Engineer: The target is an HPt domain-containing protein from Treponema sp.

Target sequence: MDLCETLATINVDIEEALGRFMGNKDLLVMMYKKMPDSINKNKDIIPDIQAGNIDAAIQKAHTLKGNMGNLSIKPMYEAYAKITEQLRAGDTAGATEGVNAIQDYQNKLLEILANC

Starting minibinder: DDDDDEDIDALEEELEKLIKKLFKLMEKLAPKKDEKDVKDMFKFLEFIEKQLEKIEKKEDDHHHHDSDDKKDPKKKLKKLIRIARVFMSFFFN

Computed backbone of the complex, before any changes:
Amino acid sequence: MDLCETLATINVDIEEALGRFMGNKDLLVMMYKKMPDSINKNKDIIPDIQAGNIDAAIQKAHTLKGNMGNLSIKPMYEAYAKITEQLRAGDTAGATEGVNAIQDYQNKLLEILANC
Amino acid sequence: DDDDDEDIDALEEELEKLIKKLFKLMEKLAPKKDEKDVKDMFKFLEFIEKQLEKIEKKEDDHHHHDSDDKKDPKKKLKKLIRIARVFMSFFFN
């Protein structure tokens, strides 16, 4: 299976993303291949929460939300949208649970992207 | 008719600013980037410039062809701006 077909099996809305990229699949694939770098730059949300650096945690969660939304990675978009809201409301326990809950999906996404 | 009140000229200016910013960043970072990434960045910018040129050419063309392949220029510009910002976020942030 090509990359887009594989991503579609894990609730990435490829049709929506392709429409945003005006049908240019090569550009869309290029952006999916950059996603591991984005995730790695923004992954340490729980350490920021534990250190009391809530503004930094919000910035990381909000960046992941935006990037996942733009590439139609729906499960991570929804997770980080909720995490962002929880952090802004002071619900650090709920945000921590949300980060932990999305890790299996995130790791599966990263495995798919590492083998392309 | 619920479109925003942004005009086409403002959207074109915003996109041109993003393209110029991306070219400057690519020139600055090209020696430090993987050659494949640099080639992909230029393919992306070439695509954006071609799409913008098509939009600008249709605005000046008095013999406008009305076909189903024609895209709303505002929608195209908003998509291109979003694509350029996604590119910026992933490559330079």
């Amino acid at each position: 299976m090509d990359l887009c077909e594989t991503l579609a099996t894990i609730n990435v809305d490829i049709e929506e993303a392709l429409g945003r990229f005006m049908g240019n699949k090569d550009l869309l694939v290029m952006m999916y291949k950059k996603m591991p770098d984005s995730i790695n730059k923004n992954k340490d949300i729980i350490p920021d929460i534990q250190a009391g650096n809530i503004d930094a945690a919000i910035q990381k969660a909000h960046t992941l939300k935006g990037n996942m939304g733009n590439l139609s990675i729906k499960p991570m978009y929804e997770a980080y949208a909720k995490i962002t809201e929880q952090l802004r409301a002071g619900d650090t326990a709920g945000a921590t649970e949300g980060v932990n809950a999305i890790q299996d999906y995130q790791n599966k996404l990263l495995e798919i992207l590492a083998n392309c | 008719d619920d479109d925003d009140d942004e005009d086409i000229d403002a959207l074109e200016e915003e996109l041109e600013k993003l393209i110029k910013k991306l070219f400057k960043l690519m020139e600055k970072l090209a020696p430090k980037k993987d050659e494949k990434d640099v080639k992909d960045m230029f393919k992306f910018l070439e695509f954006i410039e071609k799409q913008l040129e098509k939009i600008e050419k249709k605005e000046d063309d008095h013999h406008h062809h009305d076909s189903d392949d024609k895209k709303d220029p505002k929608k195209k510009l908003k998509k291109l701006i979003r694509i350029a910002r996604v590119f910026m976020s992933f490559f330079f942030n």

Analyst: All structures and binding outcomes here are computed predictions, not measurements.

Engineer: The first step is F90->H. On the binder's third helix, F90 rests against the target's M31, K34, M35, S38, N67 and L71. What happens?

Analyst: It is predicted to weaken binding, and no reliable pose emerges. Histidine is probably too polar for this methionine and leucine patch.

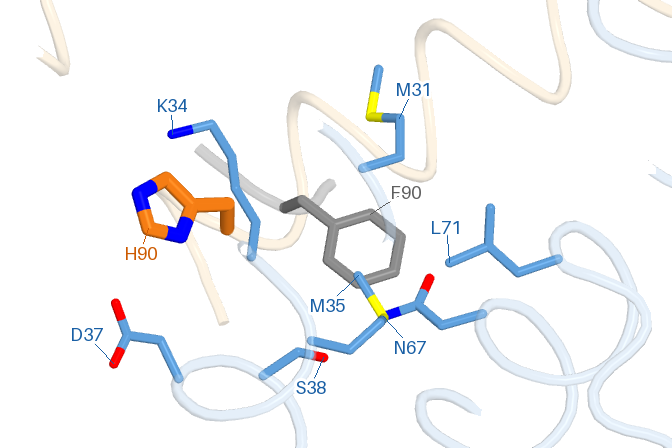
F90->H by M31, M35 and L71, with old side chains gray, new ones orange and target residues blue. Here and below, any dashes link polar atoms that lie close in one sampled model; some don't hold up in repeat predictions, and the text doesn't count them.

Engineer: What about F47->W + L80->D? F47, on helix 2, touches the target's M22, N24 and L27; L80, on helix 3, touches M22.

Analyst: A large predicted loss, with no dependable placement. Extra bulk or a charge beside methionine could be responsible.

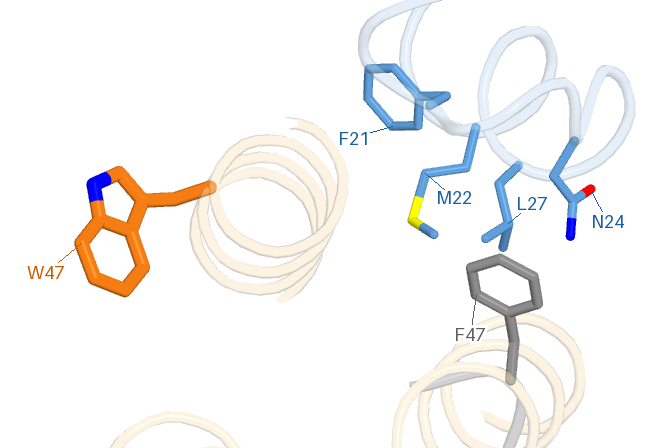
F47->W laid onto the earlier pose, by M22, N24 and L27.

Engineer: Next is D40->E + R85->H. D40, on helix 2, leans on the target's M30, while R85 has no lasting target contact.

Analyst: Predicted binding is stronger, so this becomes the template, the design that further replacements build on. E40 keeps M30 and adds a salt bridge to the target's K34, plausibly through its longer reach. H85 stays off the target, but neither replacement can be credited alone.

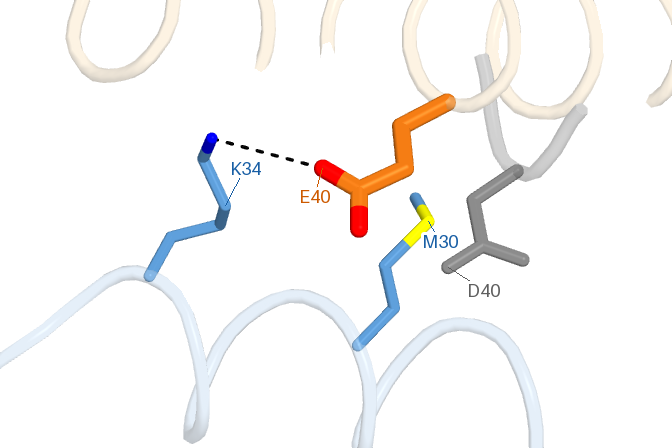
D40->E with the target's M30 and K34.

Engineer: And F90->Q, where the ring covers the target patch around M31 and M35?

Analyst: It is predicted to bind far worse, and its position is uncertain. An amide likely makes poor cover for those greasy side chains.

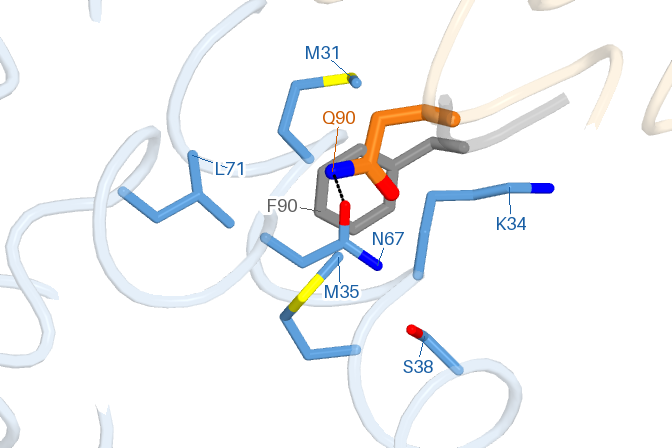
F90->Q near the target's M31, M35 and L71.

Engineer: How does F47->Q fare, replacing the ring against the target's M22, N24 and L27?

Analyst: A predicted loss. Q47 keeps M22 and hydrogen-bonds to N24, but leaves L27, and the binder's E40 loses its salt bridge. The new bond apparently cannot repay the lost packing.

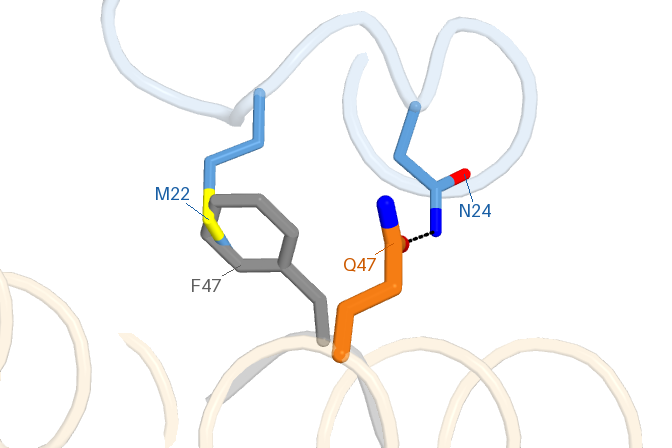
F47->Q by M22 and N24, with the old binder laid onto the new pose.

Engineer: Then F47->M, facing those same three target residues?

Analyst: Predicted binding is much weaker, with no trustworthy pose. Methionine is nonpolar, so this spot probably needs phenylalanine's flat, rigid shape too.

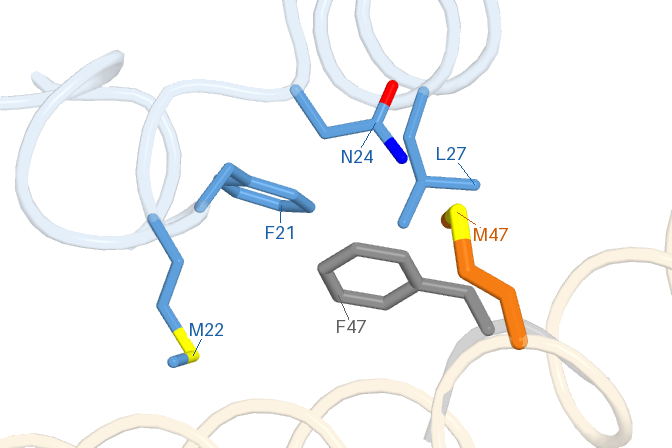
F47->M laid onto the earlier pose, by M22, N24 and L27.

Engineer: Now F91->Y. Near the end of helix 3, F91 lies against the target's M31 and K34.

Analyst: That is predicted to strengthen binding and joins the template. Y91 keeps both contacts, while the binder's E40 loses its salt bridge. The contacts don't explain the gain.

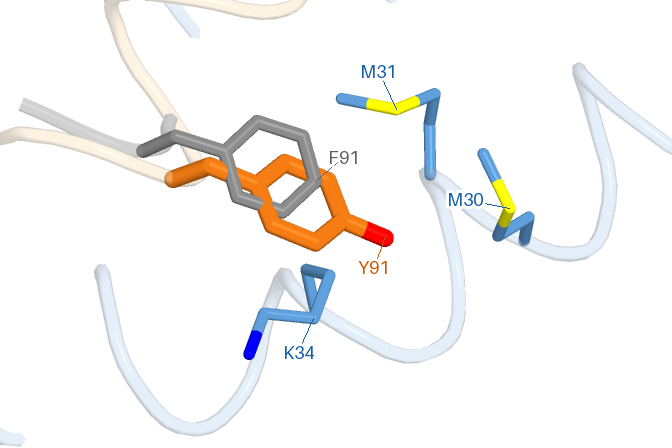
F91->Y beside the target's M30, M31 and K34.

Engineer: What does I83->Y do? I83, on helix 3, sits against the target's F21 and M22.

Analyst: It brings a large predicted loss and no convincing pose. Tyrosine may be too bulky where isoleucine fits.

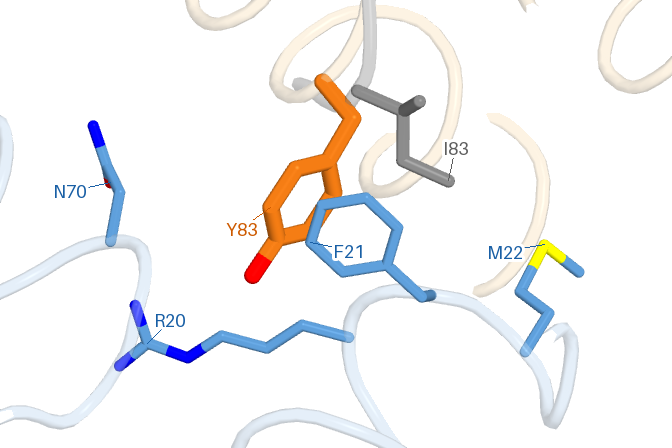
I83->Y among the target's R20, F21 and M22.

Engineer: Take L80->Q + F90->S. L80 touches the target's M22, and F90 the patch around M31.

Analyst: The pair is predicted to bind worse. Q80 still meets M22, but S90 only grazes the target's K34. The binder shifts, bringing its first helix against the target, perhaps because it has lost a hydrophobic anchor.

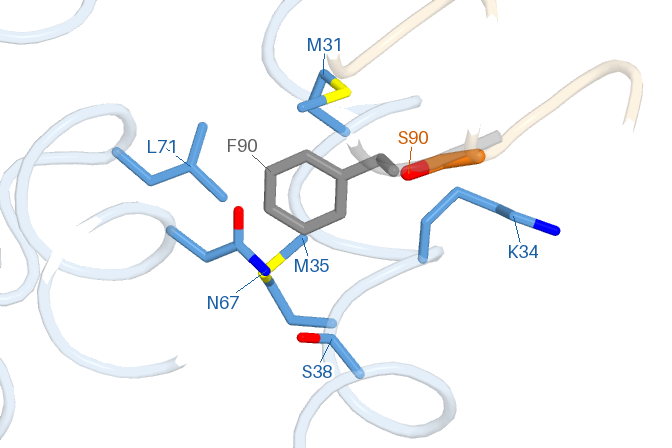
F90->S by the target's M31, K34 and M35.

Engineer: And R82->K + F90->N? R82, on helix 3, presses on the target's likewise positive R20; F90 again covers the M31 patch.

Analyst: Predicted binding is far weaker. K82 just brushes the target's N70, and N90 hydrogen-bonds to N67 while the binder's S89 loses its bond there. Uncovering the nonpolar patch is a likely cost, though the replacements can't be separated.

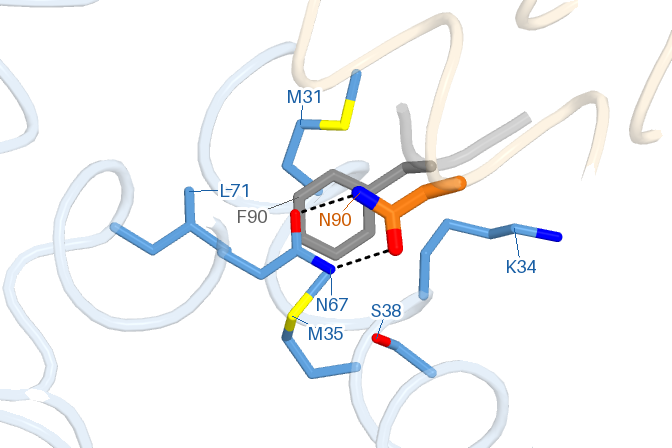
F90->N near the target's M31, N67 and L71.

Engineer: Next comes V86->Q + F87->Q on helix 3. V86 touches the target's N70, and F87 only skims M30 and M31.

Analyst: This is predicted to weaken binding greatly, leaving the placement unresolved. Two amides probably make this face of the helix too polar.

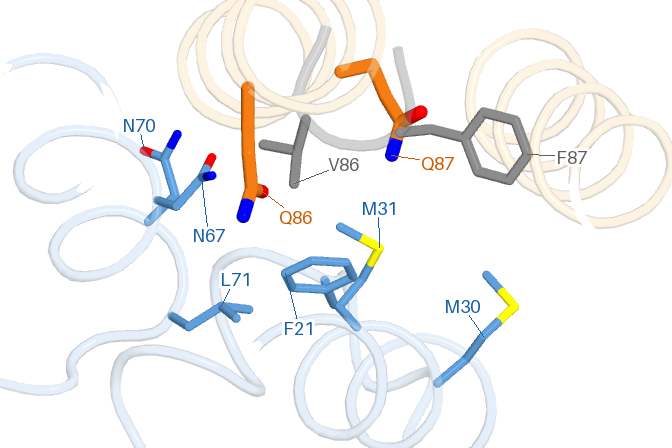
V86->Q + F87->Q facing the target's F21, M31 and N70.

Engineer: How about R82->A + V86->L, with R82 against the target's R20 and V86 against N70?

Analyst: A predicted gain, and both enter the template. L86 reaches the target's F21, M31, N67, N70 and L71, and A82's backbone hydrogen-bonds to N70. Fuller packing and relief of charge repulsion could each contribute.

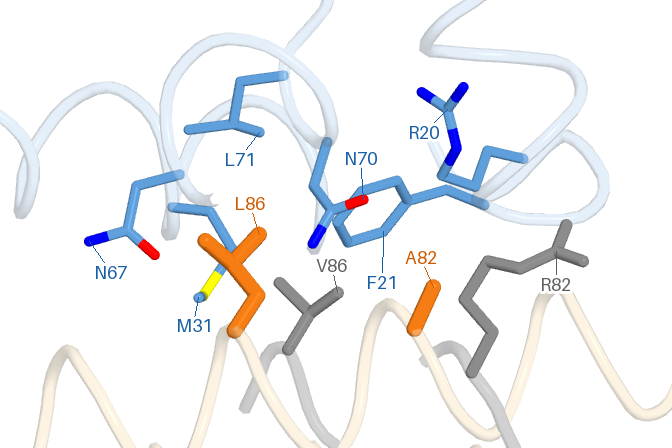
V86->L + R82->A with the target's R20, F21, N70 and L71.

Engineer: Then L86->F + F87->L? L86 has those five target neighbours, and F87 touches M31.

Analyst: Predicted binding is about the same, so the template stays. F86 keeps all five, L87 loses steady contact, and the binder's F44 picks up the target's F21, M30 and M31. Gains and losses may cancel.

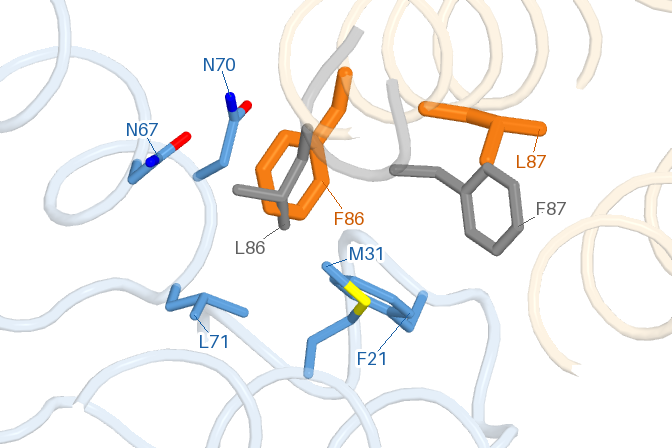
L86->F + F87->L near the target's F21, M31 and L71.

Engineer: What of L86->H, in that target pocket between F21, M31 and L71?

Analyst: It is predicted to bind much worse, with no credible pose. Since phenylalanine was accommodated, polarity seems a likelier problem than size.

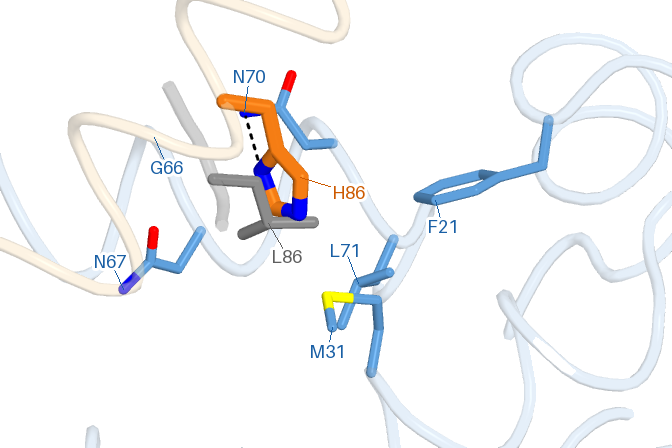
L86->H by the target's F21, M31 and L71.

Engineer: Consider L80->A + Y91->I. L80 rests on the target's M22, and Y91 on K34.

Analyst: They are predicted to weaken binding. Neither new residue holds a steady contact, the binder moves, and its D37 loses a salt bridge to the target's K34. The shorter side chains probably fail to reach.

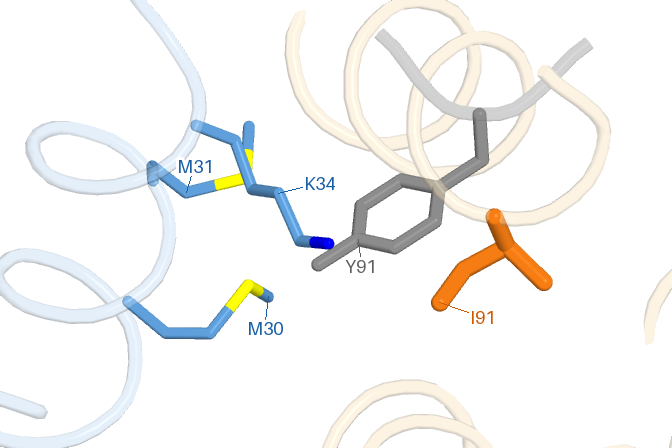
Y91->I near the target's M30, M31 and K34.

Engineer: And F90->L, with the ring spanning the target's M31, K34, M35, S38, N67 and L71?

Analyst: It is predicted to bind better and becomes the template. L90 touches only M31 and K34, and the binder's F44 gains M31. A smaller side chain that stays hydrophobic may let the helices seat more comfortably.

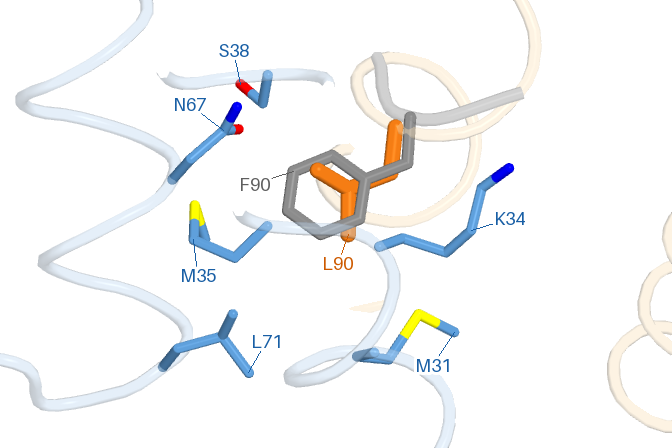
F90->L beside the target's M31, K34 and M35.

Engineer: Now E40->I + I83->Y. E40 lies on the target's M30, and I83 on R20 and F21.

Analyst: A large predicted loss, without a reliable pose. I83->Y was damaging alone, so its bulk may suffice to explain this; the effect of I40 is unknown.

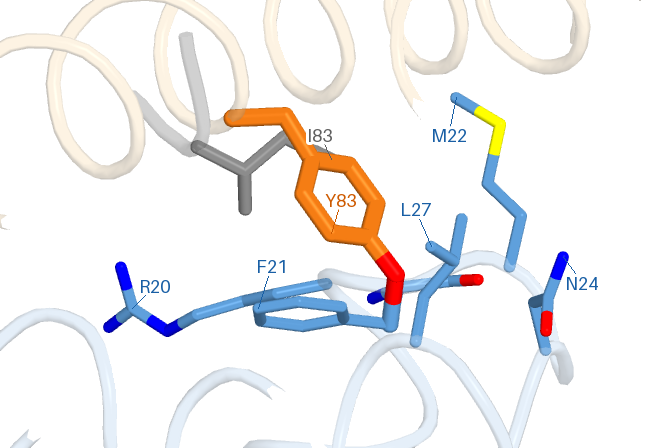
I83->Y with the target's R20, F21 and M22.

Engineer: What happens with F44->T? F44, on helix 2, contacts the target's M31.

Analyst: Predicted binding is far weaker. T44 makes no lasting target contact, the binder shifts, and its D37, E40 and K43 lose contacts too. The ring probably helps hold helix 2 in place.

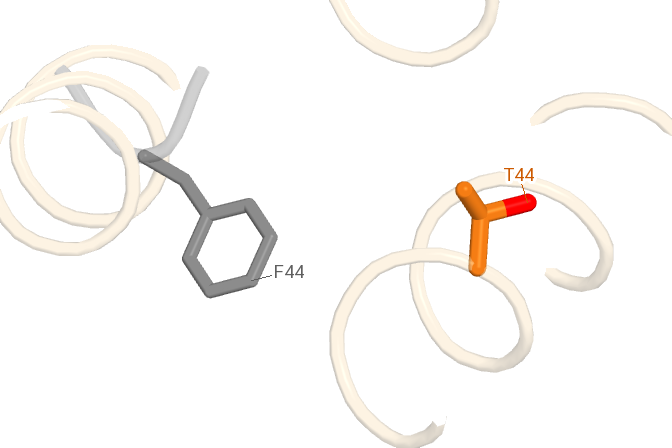
F44->T with the old binder laid onto the new pose and no target residue close enough to draw.

Engineer: And E13->V + L90->F? E13, on helix 1, has no steady target contact; L90 touches the target's M31 and K34.

Analyst: A predicted loss. V13 stays off the target, and F90 regains its broad patch while the binder's F44 loses M31. That mirrors the earlier preference for leucine, although V13 could contribute.

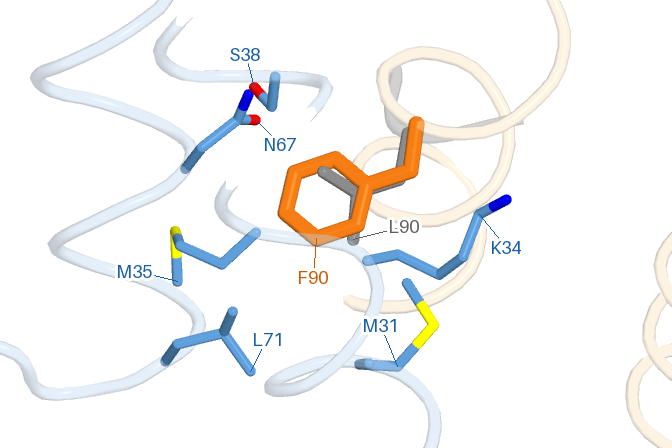
L90->F by the target's M31, K34, M35 and L71.

Engineer: Which design comes out best overall?

Analyst: The template carrying D40->E + R82->A + R85->H + V86->L + F90->L + F91->Y. It is predicted to bind far better than the start, with a confidently modelled interface.

Final sequence: DDDDDEDIDALEEELEKLIKKLFKLMEKLAPKKDEKDVKEMFKFLEFIEKQLEKIEKKEDDHHHHDSDDKKDPKKKLKKLIAIAHLFMSLYFN

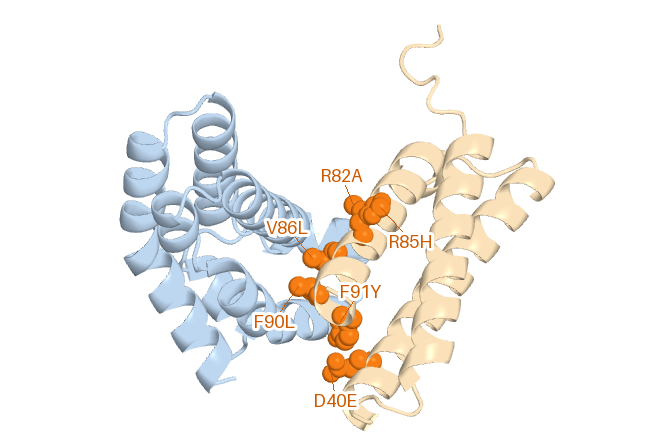
The final complex, with the target pale blue, the binder pale orange and side chains that differ from the start as orange spheres.

Engineer: So what does this target want from a binder?

Analyst: The predictions favor well-fitted hydrophobic side chains on helices 2 and 3, covering the target's F21, M22, L27, M31 and L71. On the binder, that means phenylalanine at 44 and 47, isoleucine at 83, leucine or possibly phenylalanine at 86, leucine at 90 and tyrosine at 91. L80 and F87 look worth keeping, though they were only replaced in pairs.

Around that core, the favored design has acidic D37 pairing with the target's K34, E40 lying on M30, and S89 bonding to N67. It also has a small, uncharged residue at 82, near the target's R20, though that came together with L86.

The predictions argue against polar side chains at binder positions 47, 86 and 90, even ones that add a hydrogen bond, and against tyrosine at 83, threonine at 44 or methionine at 47. Fit appears to matter more than touching the most target residues.